# Designing an antibody Fv against a Planosporangium DUF2795 protein

The target is a DUF2795 domain-containing protein from Planosporangium, and the sequence may cover only one domain of it. Its site is a patch of helices and adjoining loops. All structures here are modelled, so every effect on binding is a prediction rather than a measurement.

Target sequence: MTLDAFLDHVYQYHGQERLARVDIHRAAVTADLPADQLAILDGLPEGEYSQDEAAEALRQVPELLSPGDTGTTPSRSGASDQA

Starting Fv: VH: QVQLQESGPGLVKPSETLSLTCTVSGGSISNKSDIWGWIRQPPGKGLEWIGSIFYDGVTYYNPSLKSRVTISVDTSKNQFSLKMNSMTAADTAVYYCARLRKVNPGSGSRNSGNTFDYWGQGTLVTVSS VL: QSALTQPPSVSGAPGQRVAISCTGSSANIGAGQAVHWYQQLPRTAPKLLIYGNSNRASGVPDRFSGSQSGTSASLVITGLQPEDEADYFCQSLDLSLVAIVFGTGTKVTVL

Modelled complex:
Amino acid sequence: MTLDAFLDHVYQYHGQERLARVDIHRAAVTADLPADQLAILDGLPEGEYSQDEAAEALRQVPELLSPGDTGTTPSRSGASDQA
Amino acid sequence: QVQLQESGPGLVKPSETLSLTCTVSGGSISNKSDIWGWIRQPPGKGLEWIGSIFYDGVTYYNPSLKSRVTISVDTSKNQFSLKMNSMTAADTAVYYCARLRKVNPGSGSRNSGNTFDYWGQGTLVTVSS
Amino acid sequence: QSALTQPPSVSGAPGQRVAISCTGSSANIGAGQAVHWYQQLPRTAPKLLIYGNSNRASGVPDRFSGSQSGTSASLVITGLQPEDEADYFCQSLDLSLVAIVFGTGTKVTVL
């Protein structure tokens, strides 16, 4: 199951527009997502997310972790509403 | 308009597998807005959610039953099914299929959630030797 | 061990008020998960009565009302009628179990 499909199911199953990080993560563990996808979810900052916000944030986590494999430490300060 | 009907045997021997099918009419099980559930009720007792399935086969199960329950969907027949292994007398119950759907997600309701809005009539399953 | 606990029975005379509690925890009602209520008349399937804590389903009389506070919810029937004699179940989502949970059920008897 892809992360996008997982997000579709978890938001529909909860019936809520916004979910806390901890609830998204617990649902992912319950859904037996692969360890590499769970690691991406661990990179999600604390907060509440709409489905679109979660999808965007999760898409950015691998880019922050592996831009050219330089070992660059990701910065979270630029991960949100920056124009 | 949406109608659900349970079908399957009314009598199961101890240790055997229960197999039930829910036929959906008046709507499509492939509708992404809908989740399909199984609920049971032992005679004179309360309701227990067994599990639910999405159109694409993704399932959520009651943790207390997960080890012996399988729910599946057959979109070509507009049906979904329940298998429950290792039946005992404690599993004697009326078994319901039902549609789980988000109710009225409109403004003013912070916690709309999902409800079971259409239910089958239920089928009694007795586990007896 | 039920995630949502209800009194086994309540009773009242016609015209009286009865209240049914649904007691949950910080993992379900206390986490902001809505409570829904179902009425089950004898030998019938349950029917949705109240959704989203306090909203009446279509066709449900005004004498039924729901509320939520803290980790608990309540269903109140005012002006009790003989046809209200039924079983009543609350339902919510438990976030720690990632599971739909029903209350233990309450039989309403009209005296």

Numbering is sequential along each chain. At the start, heavy CDR-H1 meets target Gln12, CDR-H2 covers target His9 and Tyr13, and CDR-H3 reaches target Gly15 and the backbone before it. Light CDR-L3 lies across target Tyr13, His14 and the helix from Asp23 to Thr30. Each design is made from, and compared with, the best so far, called the parent sequence.

## Heavy I35V

Against the target, the heavy I35V design is predicted to perform far worse than the parent sequence. Heavy Ile35, in CDR-H1, packs against target Gln12, and with valine the complex has no dependable placement. Valine is just one carbon shorter, which suggests a fit that needs the full reach of isoleucine.

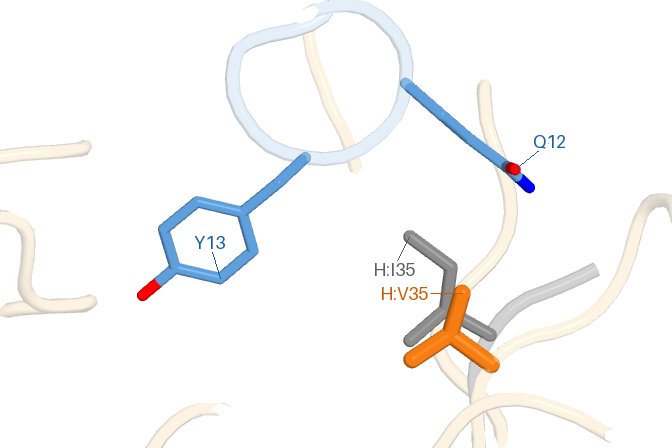
Heavy I35V near target Gln12 and Tyr13, with the old side chain gray, the new one orange and target residues blue. In every panel, a dashed line is a polar contact in that particular model; the discussion ignores those that don't recur across predictions.

## Heavy Y60F and L100R

With heavy Y60F and L100R, predicted affinity improves over the parent sequence. In CDR-H2, heavy Phe60 rests against target Tyr13 as the tyrosine does, so that contact survives without the hydroxyl. In CDR-H3, heavy Leu100 has no steady partner, whereas arginine hydrogen-bonds to the backbone of target Tyr13. Heavy Lys102 loses its contact with target Gly15.

A long hydrogen-bond donor reaching the backbone is a plausible source of the gain, but neither change is tested alone. Both carry forward.

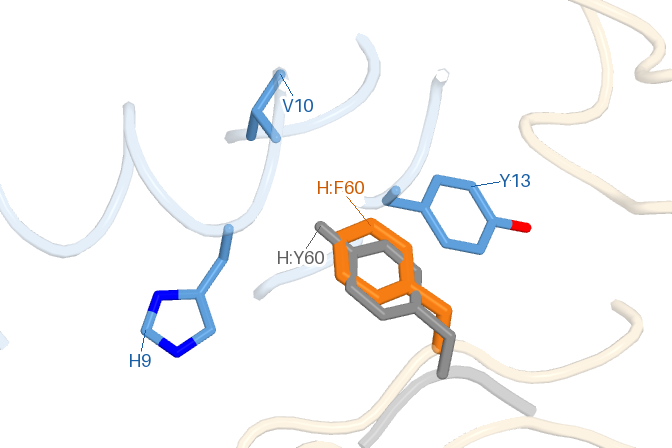
Heavy Y60F with target His9, Val10 and Tyr13.

## Heavy S33G and light Q33K

When you put heavy S33G and light Q33K into the binder, predicted affinity falls sharply. Heavy Ser33, in CDR-H1, makes a backbone hydrogen bond to target Gln12, which glycine only grazes. Light Gln33, in CDR-L1, brushes target His14 and Gln16, while lysine hydrogen-bonds to both and forms a salt bridge with target Asp23.

Elsewhere, heavy Lys66 loses a salt bridge with target Asp32, and light Val98 leaves target Ala27. These losses, perhaps with a looser CDR-H1, may outweigh the new polar contacts. Neither change is kept.

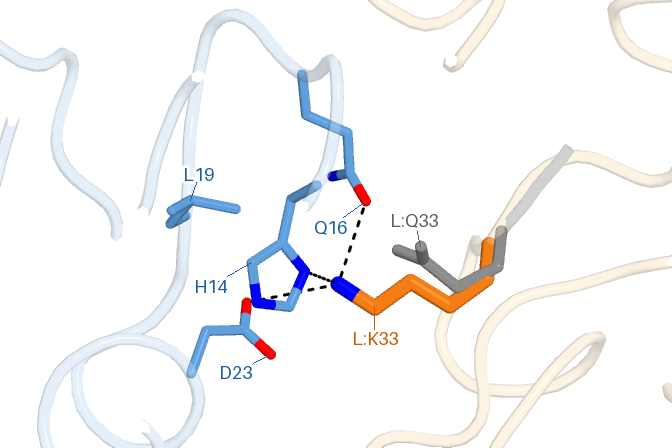
Light Q33K with target His14, Gln16, Leu19 and Asp23.

## Heavy F54I and light S96Y

The design with heavy F54I and light S96Y is, in the model, seemingly a much weaker binder. Heavy Phe54, in CDR-H2, lies against target His9, Gln12 and Tyr13, and light Ser96, in CDR-L3, skims target Arg26. No reliable arrangement emerges for the variant. Losing the flat ring or crowding CDR-L3 with tyrosine could each be responsible.

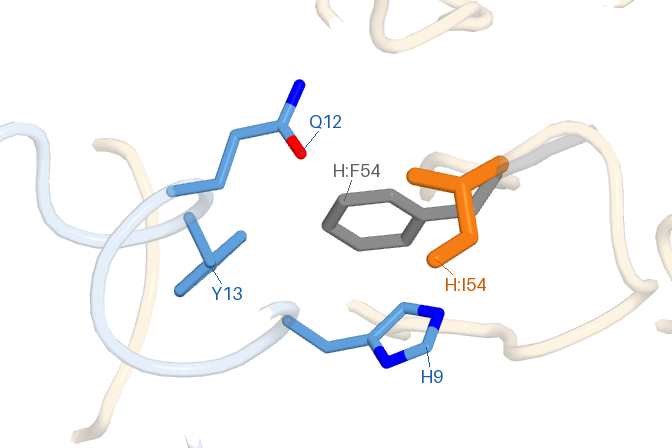
Heavy F54I, laid onto the earlier design's pose, with target His9, Gln12 and Tyr13.

## Heavy F54N

Next to the parent sequence, the heavy F54N design is expected to bind far worse. Asparagine keeps the contact with target His9 but gives up Gln12 and Tyr13. A small polar amide probably cannot cover the surface that the phenyl ring spans.

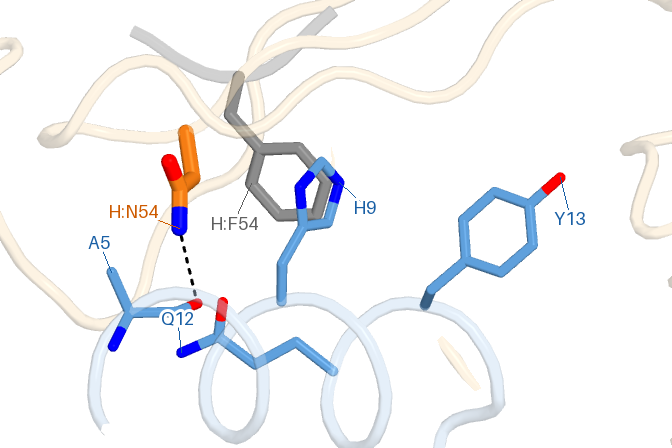
Heavy F54N with target Ala5, His9, Gln12 and Tyr13.

## Heavy F60M

Carrying heavy F60M, the binder is predicted to underperform the parent sequence by a wide margin. Heavy Phe60 sits against target Tyr13, and methionine leaves the binding geometry uncertain. Both tyrosine and phenylalanine make this contact, so a rigid aromatic ring may matter more than hydrophobicity alone.

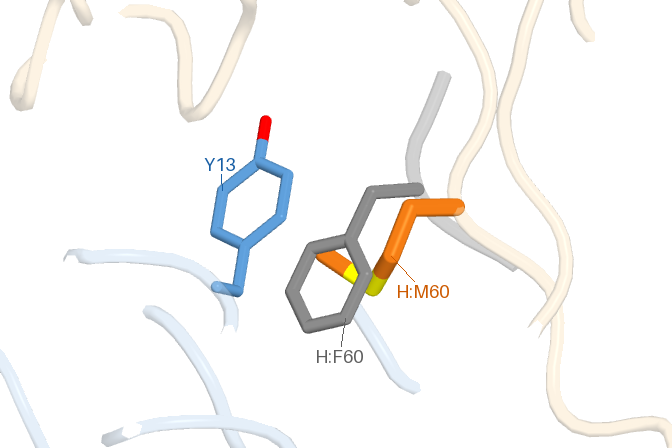
Heavy F60M with target Tyr13.

## Heavy S33K

The heavy S33K design is predicted to perform better against the target than the parent sequence. Lysine makes the same backbone hydrogen bond to target Gln12 as serine, so the contacts do not explain the gain. Its positive charge might suit this acidic target, although it forms no salt bridge. The change carries forward.

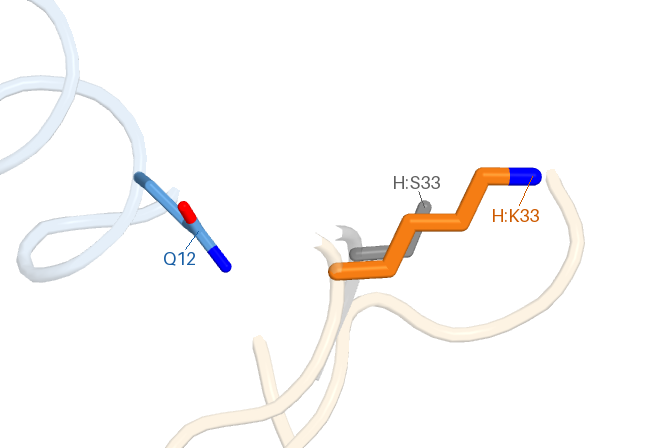
Heavy S33K with target Gln12.

## Light Q33R

With light Q33R, computed affinity is diminished versus the parent sequence. Light Gln33 now hydrogen-bonds to target Gln16, whereas arginine merely rests against it. Heavy Val58 also loses target Met1, and light Val98 loses target Tyr13 and Thr30. The bulkier side chain may shift the binder enough to loosen packing elsewhere, and glutamine stays.

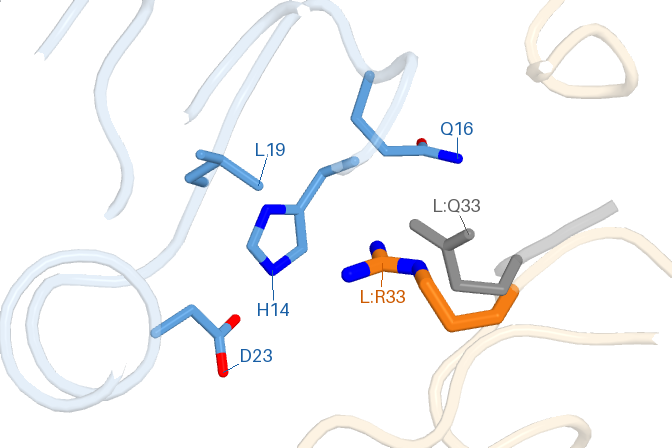
Light Q33R with target His14, Gln16, Leu19 and Asp23.

## Heavy F54H

Put heavy F54H into the binder and predicted affinity drops steeply. The packing of heavy Phe54 on target His9, Gln12 and Tyr13 gives way to a complex that cannot be placed with confidence. Histidine is aromatic but smaller and more polar. Together with the asparagine result, this suggests that the position needs a broad nonpolar face.

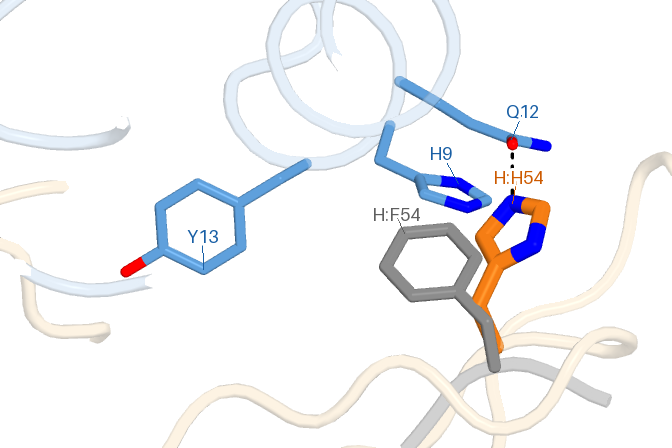
Heavy F54H with target His9, Gln12 and Tyr13.

## Heavy F54Y and N114T

Modelled with the target, the design with heavy F54Y and N114T appears to be a far weaker binder. Tyrosine adds a hydroxyl to the ring that meets target His9, Gln12 and Tyr13. Threonine replaces heavy Asn114 of CDR-H3, which hydrogen-bonds to the backbone of target Gln12. The variant has no trustworthy pose. The hydroxyl may not fit, or threonine may be too short to make the bond, and this pair cannot tell us which.

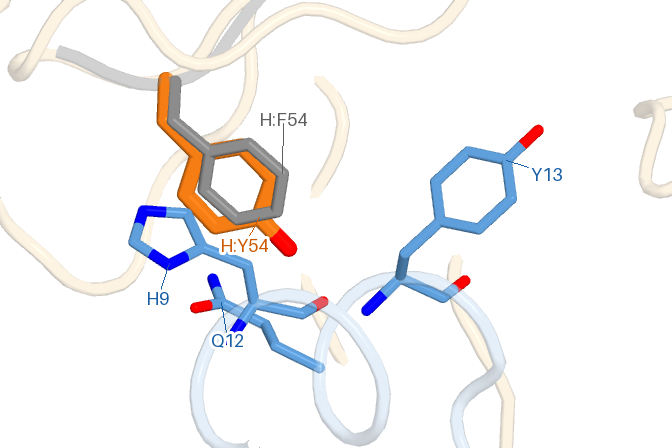
Heavy F54Y, laid onto the earlier design's pose, with target His9, Gln12 and Tyr13.

## Heavy R110G

Compared with the parent sequence, the heavy R110G design is predicted to bind about equally well. Heavy Arg110, in CDR-H3, has no lasting contact with the target, and glycine only brushes target Gly15 and Glu17. The side chain seems to contribute little, and the change is not adopted.

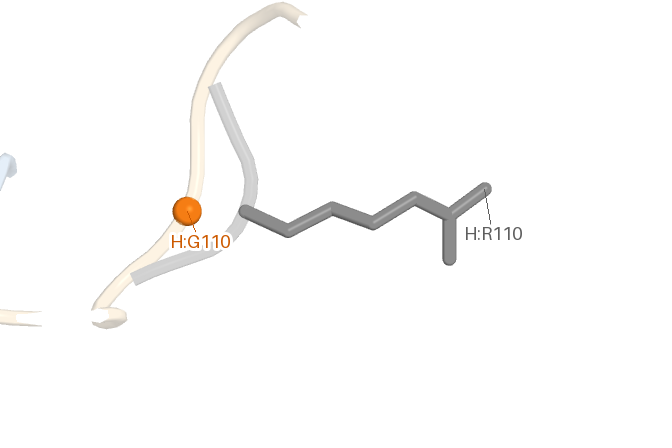
Heavy R110G, with no target residue close enough to be drawn.

## Heavy K33T and D56Q

The binder carrying heavy K33T and D56Q falls far short of the parent sequence in predicted binding. In the parent, the backbone of heavy Lys33 bonds to target Gln12, while heavy Asp56, in CDR-H2, hydrogen-bonds to and packs against target His9. The variant's position on the target is unresolved. A short carboxylate may suit the histidine better than a longer neutral amide, but threonine also removes the favored lysine, so the cause is unclear.

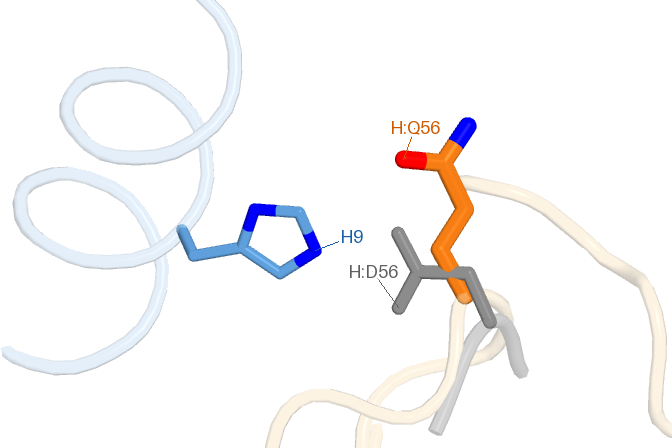
Heavy D56Q, laid onto the earlier design's pose, with target His9.

## Heavy F60L and light Q33K

Against the target, the design with heavy F60L and light Q33K is expected to perform far worse than the parent sequence. It replaces both the ring against target Tyr13 and the glutamine bonded to target Gln16, and no convincing complex results. Leucine, like methionine, may be a poor substitute for an aromatic ring. Light Q33K appears in an earlier losing pair too, so it could share the blame.

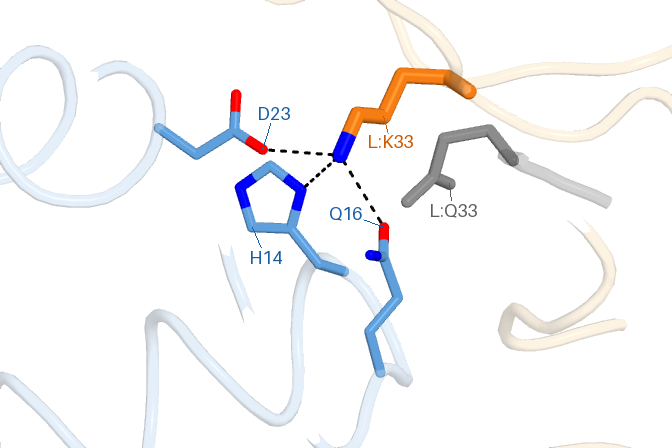
Light Q33K with target His14, Gln16 and Asp23.

## Heavy F54L and light L95I

With heavy F54L and light L95I, predicted affinity is greatly diminished. Leucine removes the ring lying on target His9, Gln12 and Tyr13. Isoleucine moves the branch point of light Leu95, which packs on target Asp23 from CDR-L3. The model gives no firm placement. The result fits a need for phenylalanine at heavy 54, though the light change may contribute.

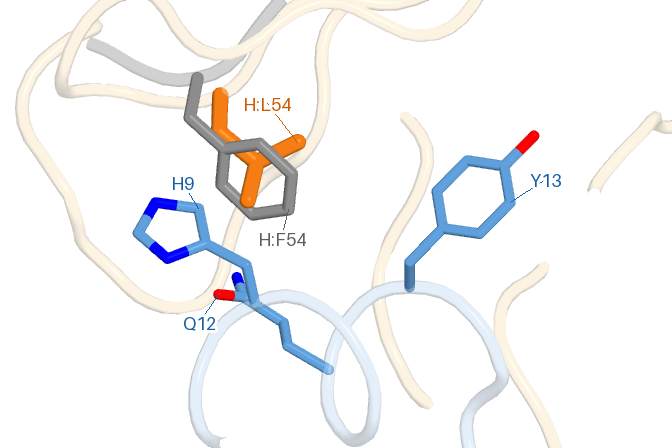
Heavy F54L with target His9, Gln12 and Tyr13.

## Heavy V58F and light I100P

When heavy V58F and light I100P go into the binder, predicted affinity rises. Heavy Val58, in CDR-H2, touches target Met1 and His9, and phenylalanine extends that patch to target Phe6 and Ala31. In CDR-L3, light Pro100 only grazes target Tyr13, as the isoleucine does in the parent.

Heavy Ile35 and Arg100 gain packing on target Tyr13, and heavy Phe60 reaches target Ala27, while light Leu93 loses Tyr13. The larger ring plausibly fills a hydrophobic patch that valine leaves open, but proline could also help by stiffening its loop. Both changes carry forward, and neither can be credited alone.

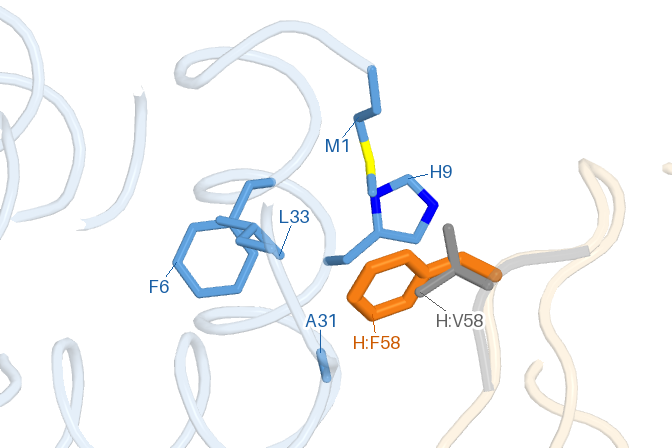
Heavy V58F with target Met1, Phe6, His9, Ala31 and Leu33.

## Light G32N

In the modelled complex, the light G32N design seems about as strong a binder as the parent sequence. Neither glycine nor asparagine at this CDR-L1 position holds a contact with the target, which probably explains the tolerance. Glycine stays.

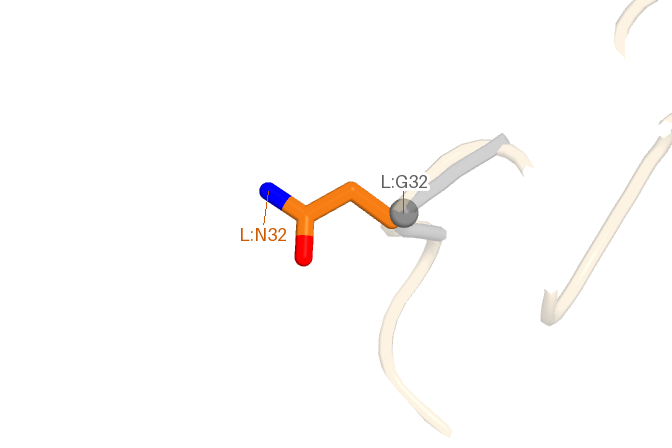
Light G32N, with no target residue close enough to be drawn.

## Heavy G113N

Next to the parent sequence, the heavy G113N design is predicted to bind roughly as well. By now heavy Gly113, in CDR-H3, only skims target His14 and Gly15, and asparagine skims just Gly15. The added amide finds no hydrogen-bond partner on the target, and the change is not kept.

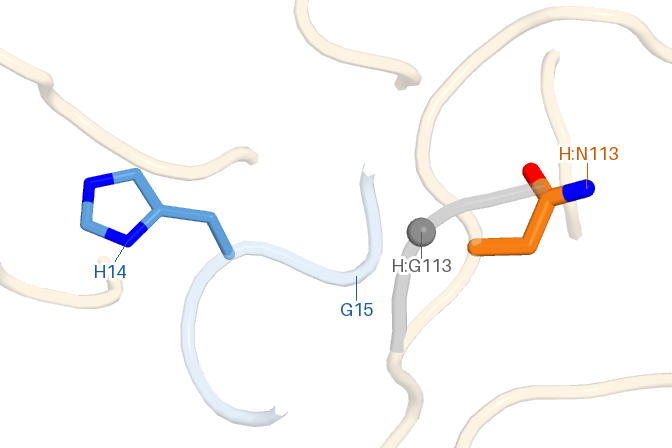
Heavy G113N with target His14 and Gly15.

## The final design

The best design overall carries heavy S33K, V58F, Y60F and L100R, plus light I100P. It is predicted to bind far better than the starting Fv, and its interface is modelled with confidence.

Final Fv: VH: QVQLQESGPGLVKPSETLSLTCTVSGGSISNKKDIWGWIRQPPGKGLEWIGSIFYDGFTFYNPSLKSRVTISVDTSKNQFSLKMNSMTAADTAVYYCARRRKVNPGSGSRNSGNTFDYWGQGTLVTVSS VL: QSALTQPPSVSGAPGQRVAISCTGSSANIGAGQAVHWYQQLPRTAPKLLIYGNSNRASGVPDRFSGSQSGTSASLVITGLQPEDEADYFCQSLDLSLVAPVFGTGTKVTVL

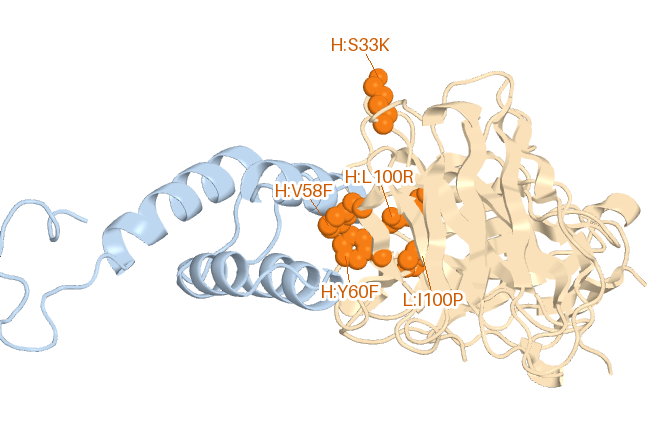
The whole final complex, with the target pale blue, the binder pale orange and side chains that differ from the start as orange spheres.

## What this target wants from a binder

The predictions favor close hydrophobic packing around target His9, Gln12 and Tyr13. That means phenylalanine at heavy 54, an aromatic ring at heavy 60 and isoleucine at heavy 35, alongside framework heavy Trp49 and light Val98. Phenylalanine at heavy 58, tested only with light Pro100, extends the packing to target Phe6 and Ala31. Light Leu93 and Leu95 cover target His14 and Asp23.

Polar contacts accompany this core. Heavy Arg100 and Asn114 donate hydrogen bonds to the target backbone at Tyr13, and Asn114 also at Gln12. The backbones of heavy Lys32 and Lys33 bond to target Gln12, with lysine favored over serine at heavy 33. Heavy Asp56 pairs with target His9, heavy Lys66 with target Asp32, and light Gln33 with target Gln16.

The predictions argue against shortening heavy Ile35, putting asparagine or histidine at heavy 54, methionine at heavy 60 or arginine at light 33. Tyrosine, leucine or isoleucine at heavy 54, leucine at heavy 60 and lysine at light 33 are also suspect, though each appears only in paired changes. The changes tried at heavy 110, heavy 113 and light 32 make little predicted difference.